# A helical minibinder against a carboxymuconolactone decarboxylase-like protein

The target is a carboxymuconolactone decarboxylase-like domain-containing protein from leotiomyceta, with the sequence: MSRFPPIPPDQLTPEQKKGHDEMDYLAQKTFGSTFTMKNNEGALIGPFAPLLYTPSLASPWLDLSHKVIICPLLTPRERELACFAVLSRTKTAYTIYAHTSIAERLGLTATQISDALSGIVPTDLNERESVTYKFALQLVEMRGPMEAEKFEAAKAVLGREEVAAVMHTVGSFLYSSVLMNAADVPVPEKQ

The starting design is a minibinder of 65 residues: MTKLEKVKKALDEMVAEFHKKYPNSTSEQRIQMQKELEEKAYEIAAGENDDEVEEILNNIYVYKL

Computed backbone of the complex, before any changes:
Amino acid sequence: MSRFPPIPPDQLTPEQKKGHDEMDYLAQKTFGSTFTMKNNEGALIGPFAPLLYTPSLASPWLDLSHKVIICPLLTPRERELACFAVLSRTKTAYTIYAHTSIAERLGLTATQISDALSGIVPTDLNERESVTYKFALQLVEMRGPMEAEKFEAAKAVLGREEVAAVMHTVGSFLYSSVLMNAADVPVPEKQ
Amino acid sequence: MTKLEKVKKALDEMVAEFHKKYPNSTSEQRIQMQKELEEKAYEIAAGENDDEVEEILNNIYVYKL
């Protein structure tokens, strides 16, 4: 059971309702029906639930998260590989559920997904994809300033702007992982 | 075909051609492609609900481009 229970729509305060409606609208437009984002009562689950307990933060978080997801500096596969690097360390159950569905739609194999969730660079990736995953894992693991040689190795393959996009992607998924792991957000029940 | 069905078809064709032409696309090429997809979508869907056009575009940005 989540420590920040999902809030049925008829129990929302006006400020919570505004956040709920914005998140529902944009999440649906972004991901479609690729994974479950509401429970049987119509309450938003996943990272959206704890955000409604700080409703003034929902809109800024949502806008940043959406812009990270659609950022053209990374391909969809590169973005998801960076996400899996985060998940290999955070073990965020809802995000693993949701992004496994996205990754399958993007053509990542079950073996590639399993390796990525284990902190292992998957095989049969192109050079940019492999470097993206490796760099993302280094970002998750670093304590203090990253060593210059690690940064330069990533920049040599990706470019400066693309490295920055990976940094934002990792930061975004770490942010949502803190919310969900502290709240003990479950994966959706079977339907 | 409805205007939205024409948008989906046209944009899917543009994405397929983009990947054929640029199998290892650069960020600049993808930024330009996003601009072209938006322009084409709103050209075809003039007068339709912007929310539905935006959903089609987001599907491409998230899953296809």

The site has several neighbouring parts. Binder helix 2 lies against the target loop from Pro72 to Thr75. Helix 3 passes the target's Tyr25 and Lys29, then reaches a largely nonpolar surface that includes Phe31, Ile69, Ile70 and Ile102. All structures and effects on binding described here are computed, not measured. Each trial edits the current lead, initially the starting design, and is compared with it.

## The Pro72 loop and the surface beside Ile70

Trial 1 combines R30M and V62W. The binder's Arg30, in helix 2, hydrogen-bonds to the backbone of target Pro72 and Leu73, while Val62, in helix 3, rests against target Thr30, Phe31 and Ile69. Together these edits are predicted to weaken binding severely, and the variant has no reliable placement on the target. Methionine cannot donate arginine's hydrogen bonds, and tryptophan may be too large for valine's space; either could be responsible.

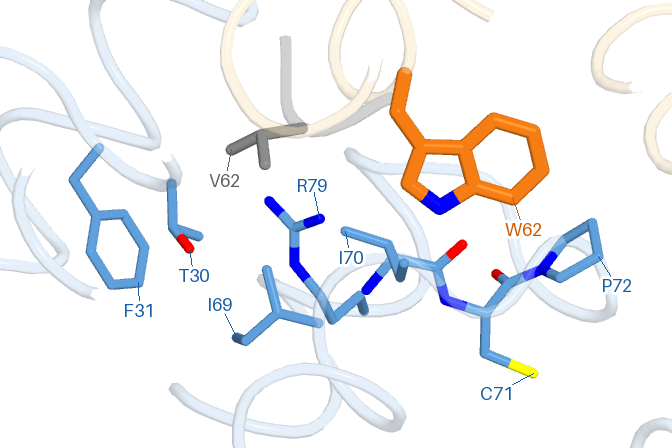
V62W overlaid on the earlier design's pose, with the old side chain in gray, the new one in orange and target residues, including Thr30, Phe31 and Ile69, in blue. Dashes in these pictures mark polar contacts in a single prediction; the discussion ignores those that don't recur across predictions.

Trial 2 introduces N58D in helix 3, where the asparagine only grazes target Lys29, Thr30, His66 and Ile70. Predicted binding holds steady against the current lead. The aspartate forms a salt bridge with Lys29 and a hydrogen bond to His66, but the cost of stripping water from a charged group may cancel these gains.

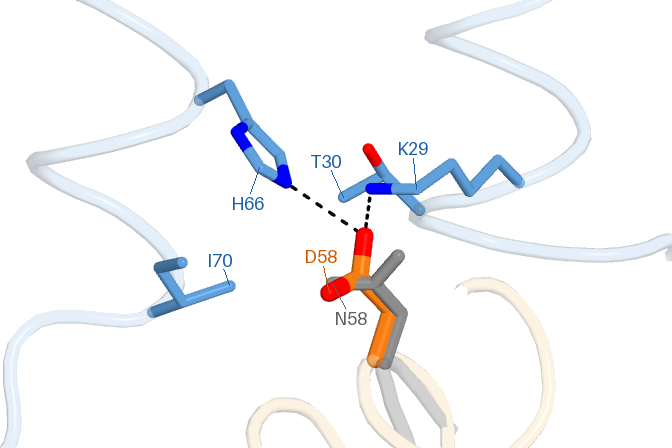
N58D with target Lys29, Thr30, His66 and Ile70.

Trial 3, Y61L, replaces a helix 3 tyrosine that leans on target Ile70. Bearing this substitution, the binder is expected to bind about as strongly as before. Leucine keeps the contact, suggesting that an aliphatic side chain can serve here, although the binder's Gln34 loses its hydrogen bond to the Ile70 backbone.

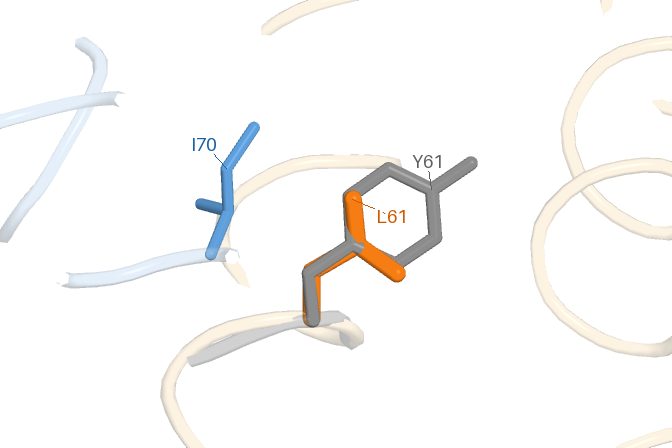
Y61L beside target Ile70.

Trial 4 pairs R30K with E54Q. Besides bonding to the target loop, Arg30 lies against Thr75 and near the like-charged Arg128; Glu54, in helix 3, forms a salt bridge with target Lys29. The pair is predicted to weaken binding greatly, leaving no dependable model of the complex. Lysine keeps the charge but lacks arginine's broad hydrogen-bonding group, and glutamine cannot form the salt bridge. Both variants lacking Arg30 fare badly, which casts suspicion on its loss, though each carries another edit.

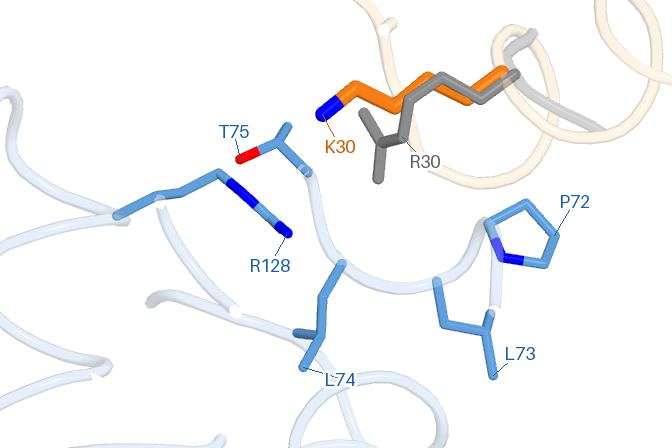
R30K superimposed on the earlier design's pose, with target Pro72, Leu73, Thr75 and Arg128.

Trial 5 makes S27A and Y63F, each removing a hydroxyl. Ser27, in helix 2, hydrogen-bonds to target Glu162 and the Leu73 backbone. Tyr63, in helix 3, sits among target Phe31, Thr34, Ile102 and Arg105, bonding to Thr34 and the Phe31 backbone. Computed binding deteriorates sharply, and the binder's position becomes uncertain. Losing polar contacts at either site could explain this, and the trial cannot separate them.

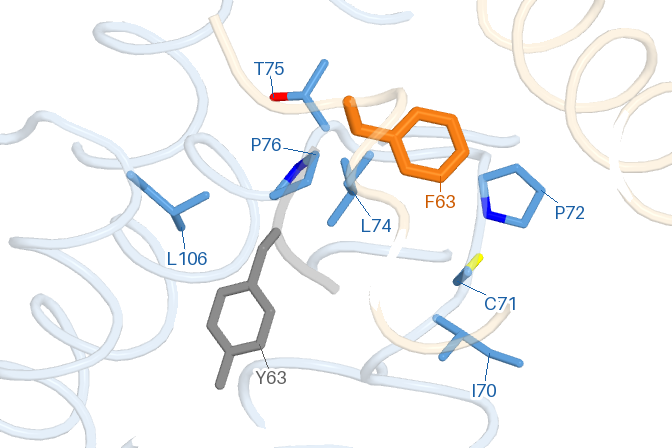
Y63F laid onto the earlier design's pose, with target residues including Ile70, Pro72, Pro76 and Leu106.

Trial 6 is Y61F, at the tyrosine resting on target Ile70. With this substitution, the binder is predicted to bind more strongly, and the variant becomes the current lead. Phenylalanine keeps the Ile70 contact, and the binder's Asn59 gains a hydrogen bond to target Arg105. A plausible reading is that the ring covers Ile70 better than leucine does, while the tyrosine hydroxyl is an unhelpful polar addition.

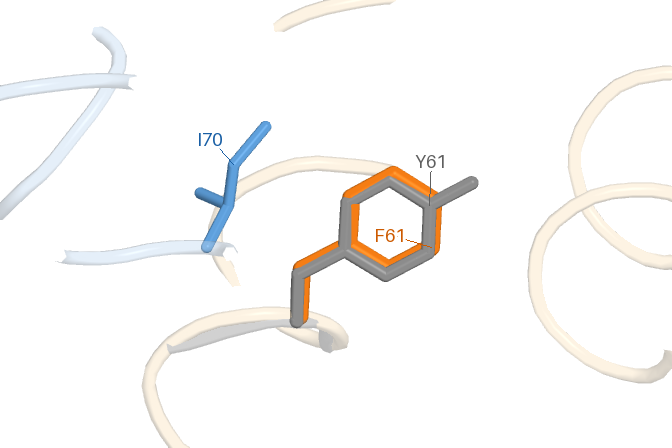
Y61F against target Ile70.

## Helix 3 along Tyr25 and Lys29

Trial 7 applies E52R and E54M to the lead carrying Phe61. Here Glu52 only skims target Lys29, while Glu54 lies against it and hydrogen-bonds to target Tyr25. The edits leave predicted binding essentially as it is. Arg52 finds no stable partner, Met54 packs against Tyr25 and Lys29, and the bond from Asn59 to Arg105 disappears. Nonpolar contact may compensate for the lost hydrogen bonding at position 54.

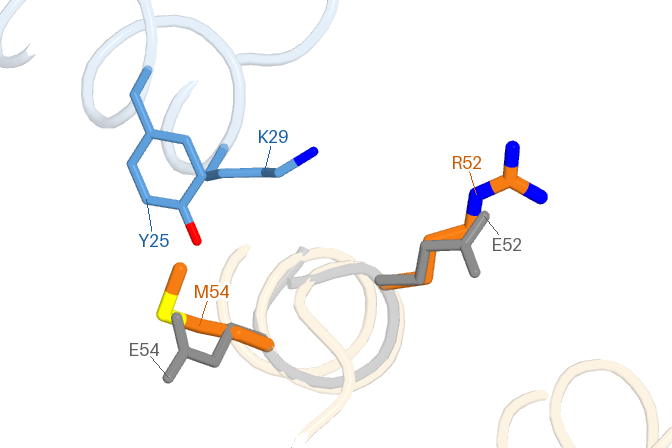
E54M and E52R with target Tyr25 and Lys29.

Trial 8 shortens two glutamates through E54D and E55D. Glu54 contacts target Tyr25 and Lys29, whereas Glu55 only brushes Gln28 and Lys29. Modelled binding declines relative to the current lead. Asp54 keeps Lys29 but no longer bonds to Tyr25, and Asp55 gains a salt bridge with Lys29. Shorter reach, or aspartate's poorer fit in a helix, may outweigh the new ion pair.

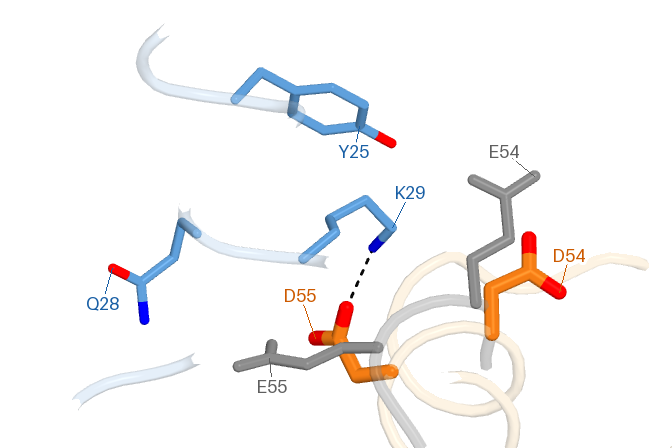
E54D and E55D with target Tyr25, Gln28 and Lys29.

Trial 9 combines D51A with E55D, at the lightly engaged Glu55. Asp51, also in helix 3, packs against and hydrogen-bonds to target Tyr25, and its backbone bonds to Lys29. Bearing both substitutions, the binder is expected to bind less strongly. Ala51 hardly reaches Tyr25, and Asp55 only grazes Lys29. Lost contact with Tyr25 is one candidate cause; E55D, shared with the previous trial, is another.

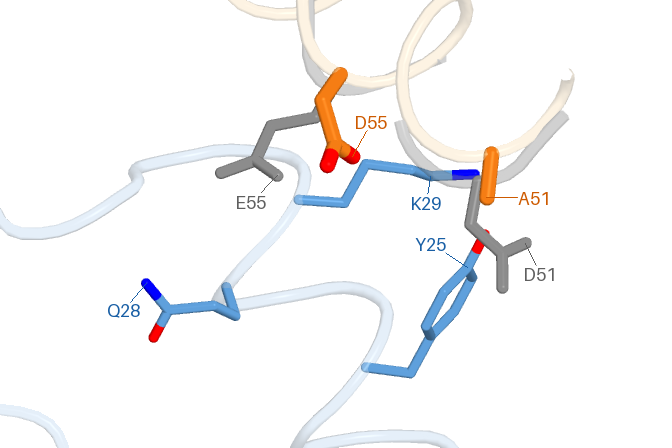
D51A and E55D near target Tyr25, Gln28 and Lys29.

Trial 10 enlarges two side chains with D51F and Y63W, at the aspartate facing target Tyr25 and the tyrosine lodged by target Phe31 and Ile102. These edits are predicted to weaken binding. Phe51 meets Tyr25 without a hydrogen bond. Trp63 extends to Leu106 and bonds to the Thr30 backbone instead of Phe31 and Thr34. Elsewhere, the binder's Asn58 gains a bond to the Lys29 backbone, while Asn59 loses Arg105. Either ring may be awkwardly large.

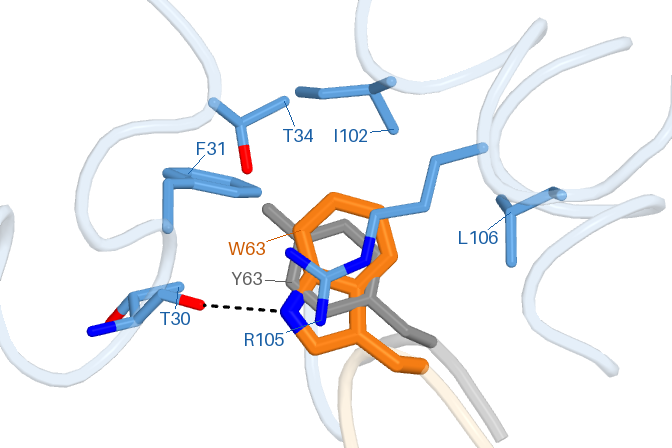
Y63W among target Thr30, Phe31, Thr34, Ile102, Arg105 and Leu106.

## Around Ile70 and Pro76

Trial 11, F61Q, changes the ring that covers target Ile70. Predicted binding falls far below that of the current lead. Glutamine still touches Ile70, but the binder's Gln34 and Asn59 lose their hydrogen bonds to the target. Tyrosine, leucine and phenylalanine all offer substantial nonpolar surface, so the likely problem is a polar amide against a hydrophobic side chain.

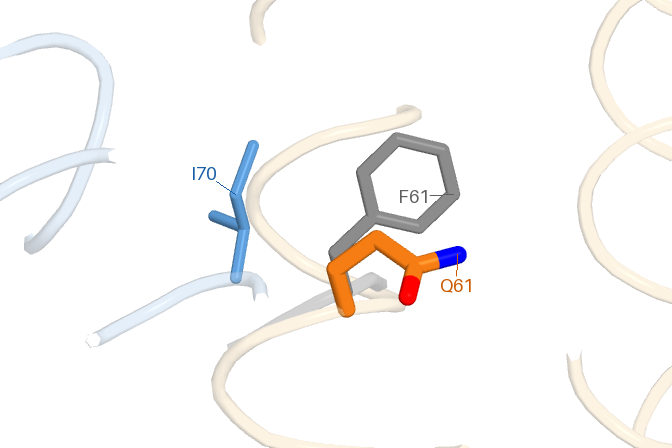
F61Q next to target Ile70.

Trial 12 introduces E55Q and L65M. Glu55 is at the fringe of target Gln28 and Lys29, and the terminal Leu65 makes slight contact with target Pro76. With these substitutions, the binder has roughly unchanged predicted affinity. Gln55 stays peripheral and Met65 settles against Pro76. The binder's Asn58 gains a bond to the Lys29 backbone, while Gln34 loses its bond to Ile70, so small gains and losses may balance.

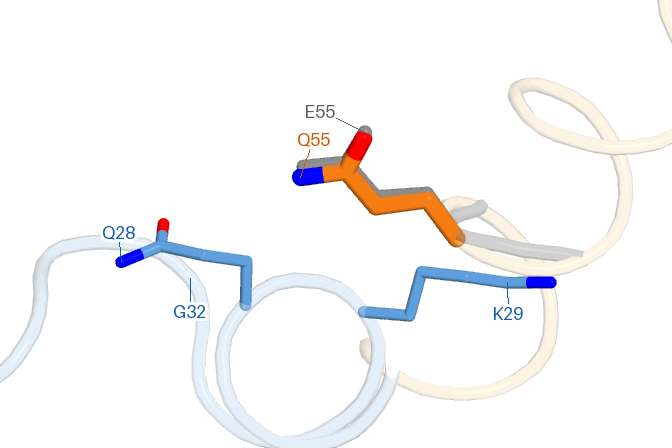
E55Q near target Gln28, Lys29 and Gly32.

Trial 13 tests D51I alone, replacing the aspartate bonded to target Tyr25 and Lys29. This edit is predicted to leave binding much as it is. Isoleucine packs against Tyr25 without either hydrogen bond, so those bonds appear replaceable. A medium-sized side chain may suit this position, although the alanine and phenylalanine variants are confounded by their accompanying edits.

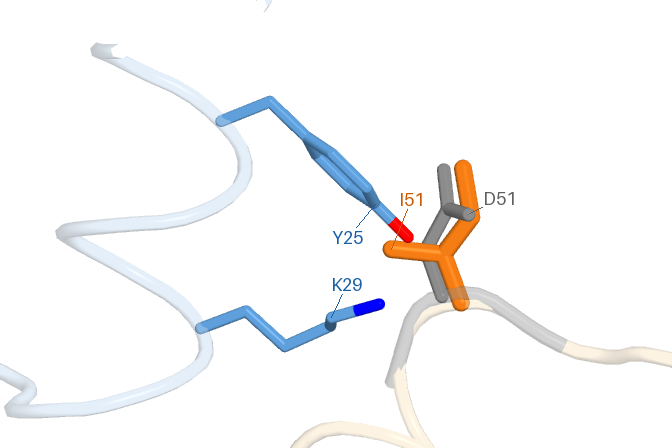
D51I with target Tyr25 and Lys29.

Trial 14 pairs Q34E with L65Q. Gln34, in helix 2, rests on target Pro72 and hydrogen-bonds to the Ile70 backbone; Leu65 skims target Pro76. Computed binding deteriorates greatly. Glu34 keeps Pro72 but loses the hydrogen bond, Gln65 packs against Pro76, and Asn59 loses Arg105. Both bonds vanish in other trials at little cost, so a likelier explanation is a negative charge facing a backbone carbonyl, though the polar Gln65 may contribute.

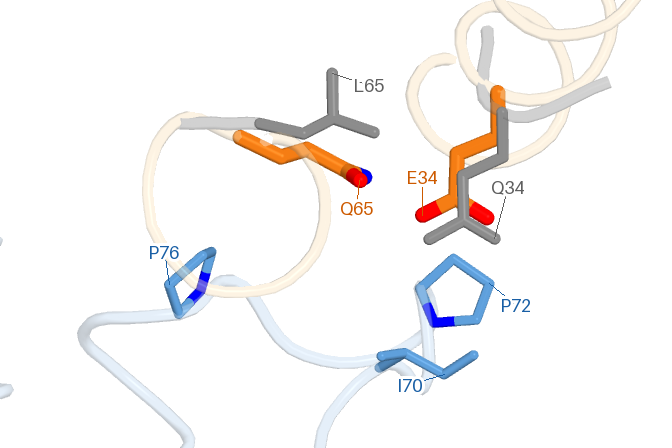
Q34E and L65Q with target Ile70, Pro72 and Pro76.

## From Lys29 to Arg105

Trial 15 makes D50S in helix 3, where the aspartate scarcely reaches target Lys29. Bearing this substitution, the binder is expected to bind with similar strength. Serine has no lasting contact with the target, consistent with a position outside the working interface.

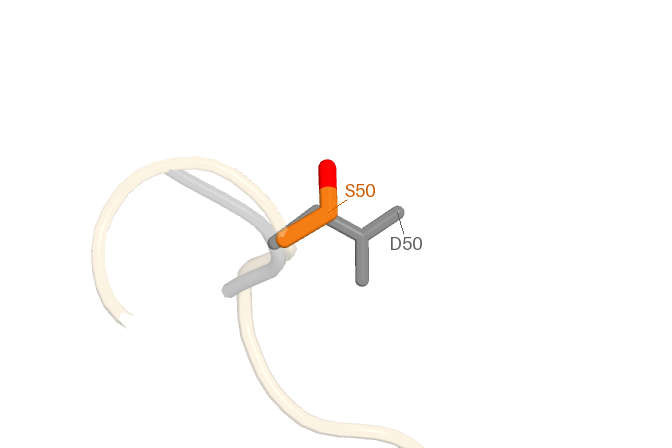
D50S, with no target residue close enough to be drawn.

Trial 16, E55K, reverses the charge of the glutamate bordering target Gln28 and Lys29. The edit leaves predicted binding about the same. Lys55 lies against Lys29, and the binder's Asn58 bonds to that residue's backbone. The flexible lysines can probably keep their charges apart in solvent, which would make charge a minor concern here.

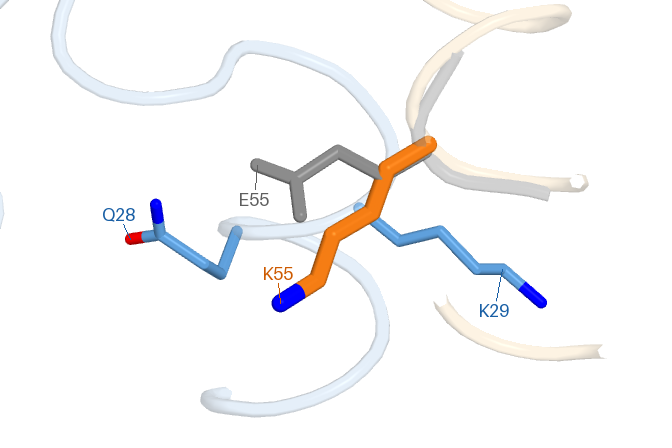
E55K beside target Gln28 and Lys29.

Trial 17 introduces Y63V, removing the ring and hydroxyl that engage target Phe31, Thr34, Ile102 and Arg105. Modelled binding holds steady. Valine retains only Arg105, and neighbouring binder residues shift: Glu55 bonds to Gln28, Asn58 engages Lys29 and Thr30, Val62 leaves Thr30, and Asn59 loses Arg105. The new contacts may compensate, or the tyrosine may contribute less than its many neighbours suggest.

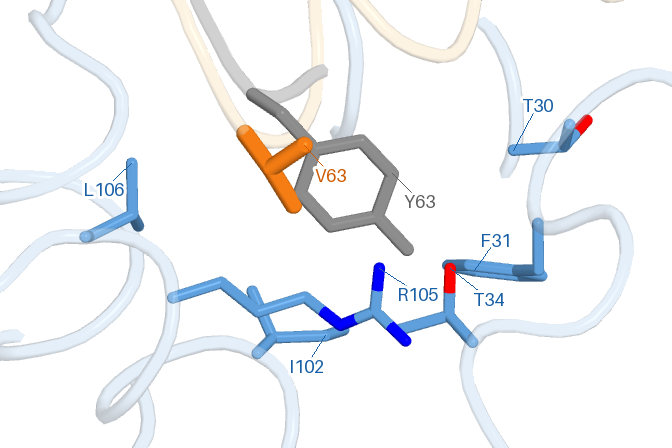
Y63V with target residues including Phe31, Thr34, Ile102 and Arg105.

Trial 18 combines N59Q and Y63F in helix 3. Asn59 hydrogen-bonds to target Arg105, and Tyr63 to target Thr34 and the Phe31 backbone. Carrying both substitutions, the binder is predicted to bind more strongly and becomes the current lead. Gln59 bonds to the backbone of Lys29 and Thr30. Phe63 gives up the hydroxyl's bonds but keeps the packing and adds Leu106, while the binder's Glu55 forms a salt bridge with Lys29. Longer polar reach and better nonpolar fit could both help, and neither edit is isolated. The result also points toward S27A as the problem in trial 5, although the backgrounds differ.

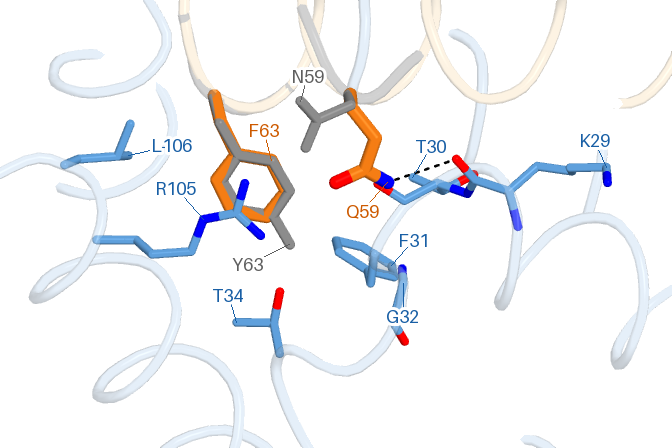
Y63F and N59Q with target residues including Lys29, Thr30, Phe31, Arg105 and Leu106.

## The interface as a whole

The best design carries N59Q, Y61F and Y63F. Its interface is modelled with confidence, and its predicted binding is far better than that of the starting design. Its sequence is: MTKLEKVKKALDEMVAEFHKKYPNSTSEQRIQMQKELEEKAYEIAAGENDDEVEEILNQIFVFKL

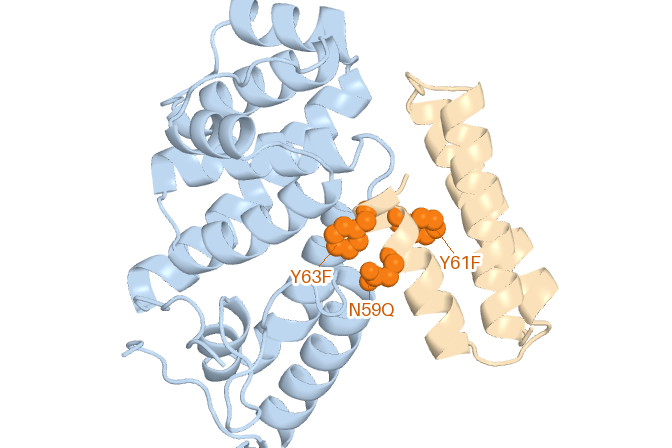
The final complex, with the target in pale blue, the binder in pale orange and side chains that differ from the start as orange spheres.

The predictions favor a nonpolar end to binder helix 3. The clearest preference is for phenylalanine at position 61, against target Ile70. Valine at 62 fits beside target Phe31 and Ile69, and phenylalanine at 63, by Ile102 and Leu106, does well together with a glutamine at 59 that reaches the target backbone.

In helix 2, the predictions favor keeping Ser27, Arg30 and Gln34, which donate hydrogen bonds to the target backbone from Ile70 to Leu73, though this evidence comes from paired edits. The edge facing target Tyr25 and Lys29 is more permissive: binder position 51 accepts aspartate or isoleucine, 54 glutamate or methionine, and 55 either charge. Added salt bridges to Lys29 do not reliably improve predicted binding.

The edit most clearly to avoid is glutamine at 61. On the less certain evidence of combined edits, the predictions also disfavor tryptophan at 62 or 63, aspartate at 54 or 55, and a negative charge at 34.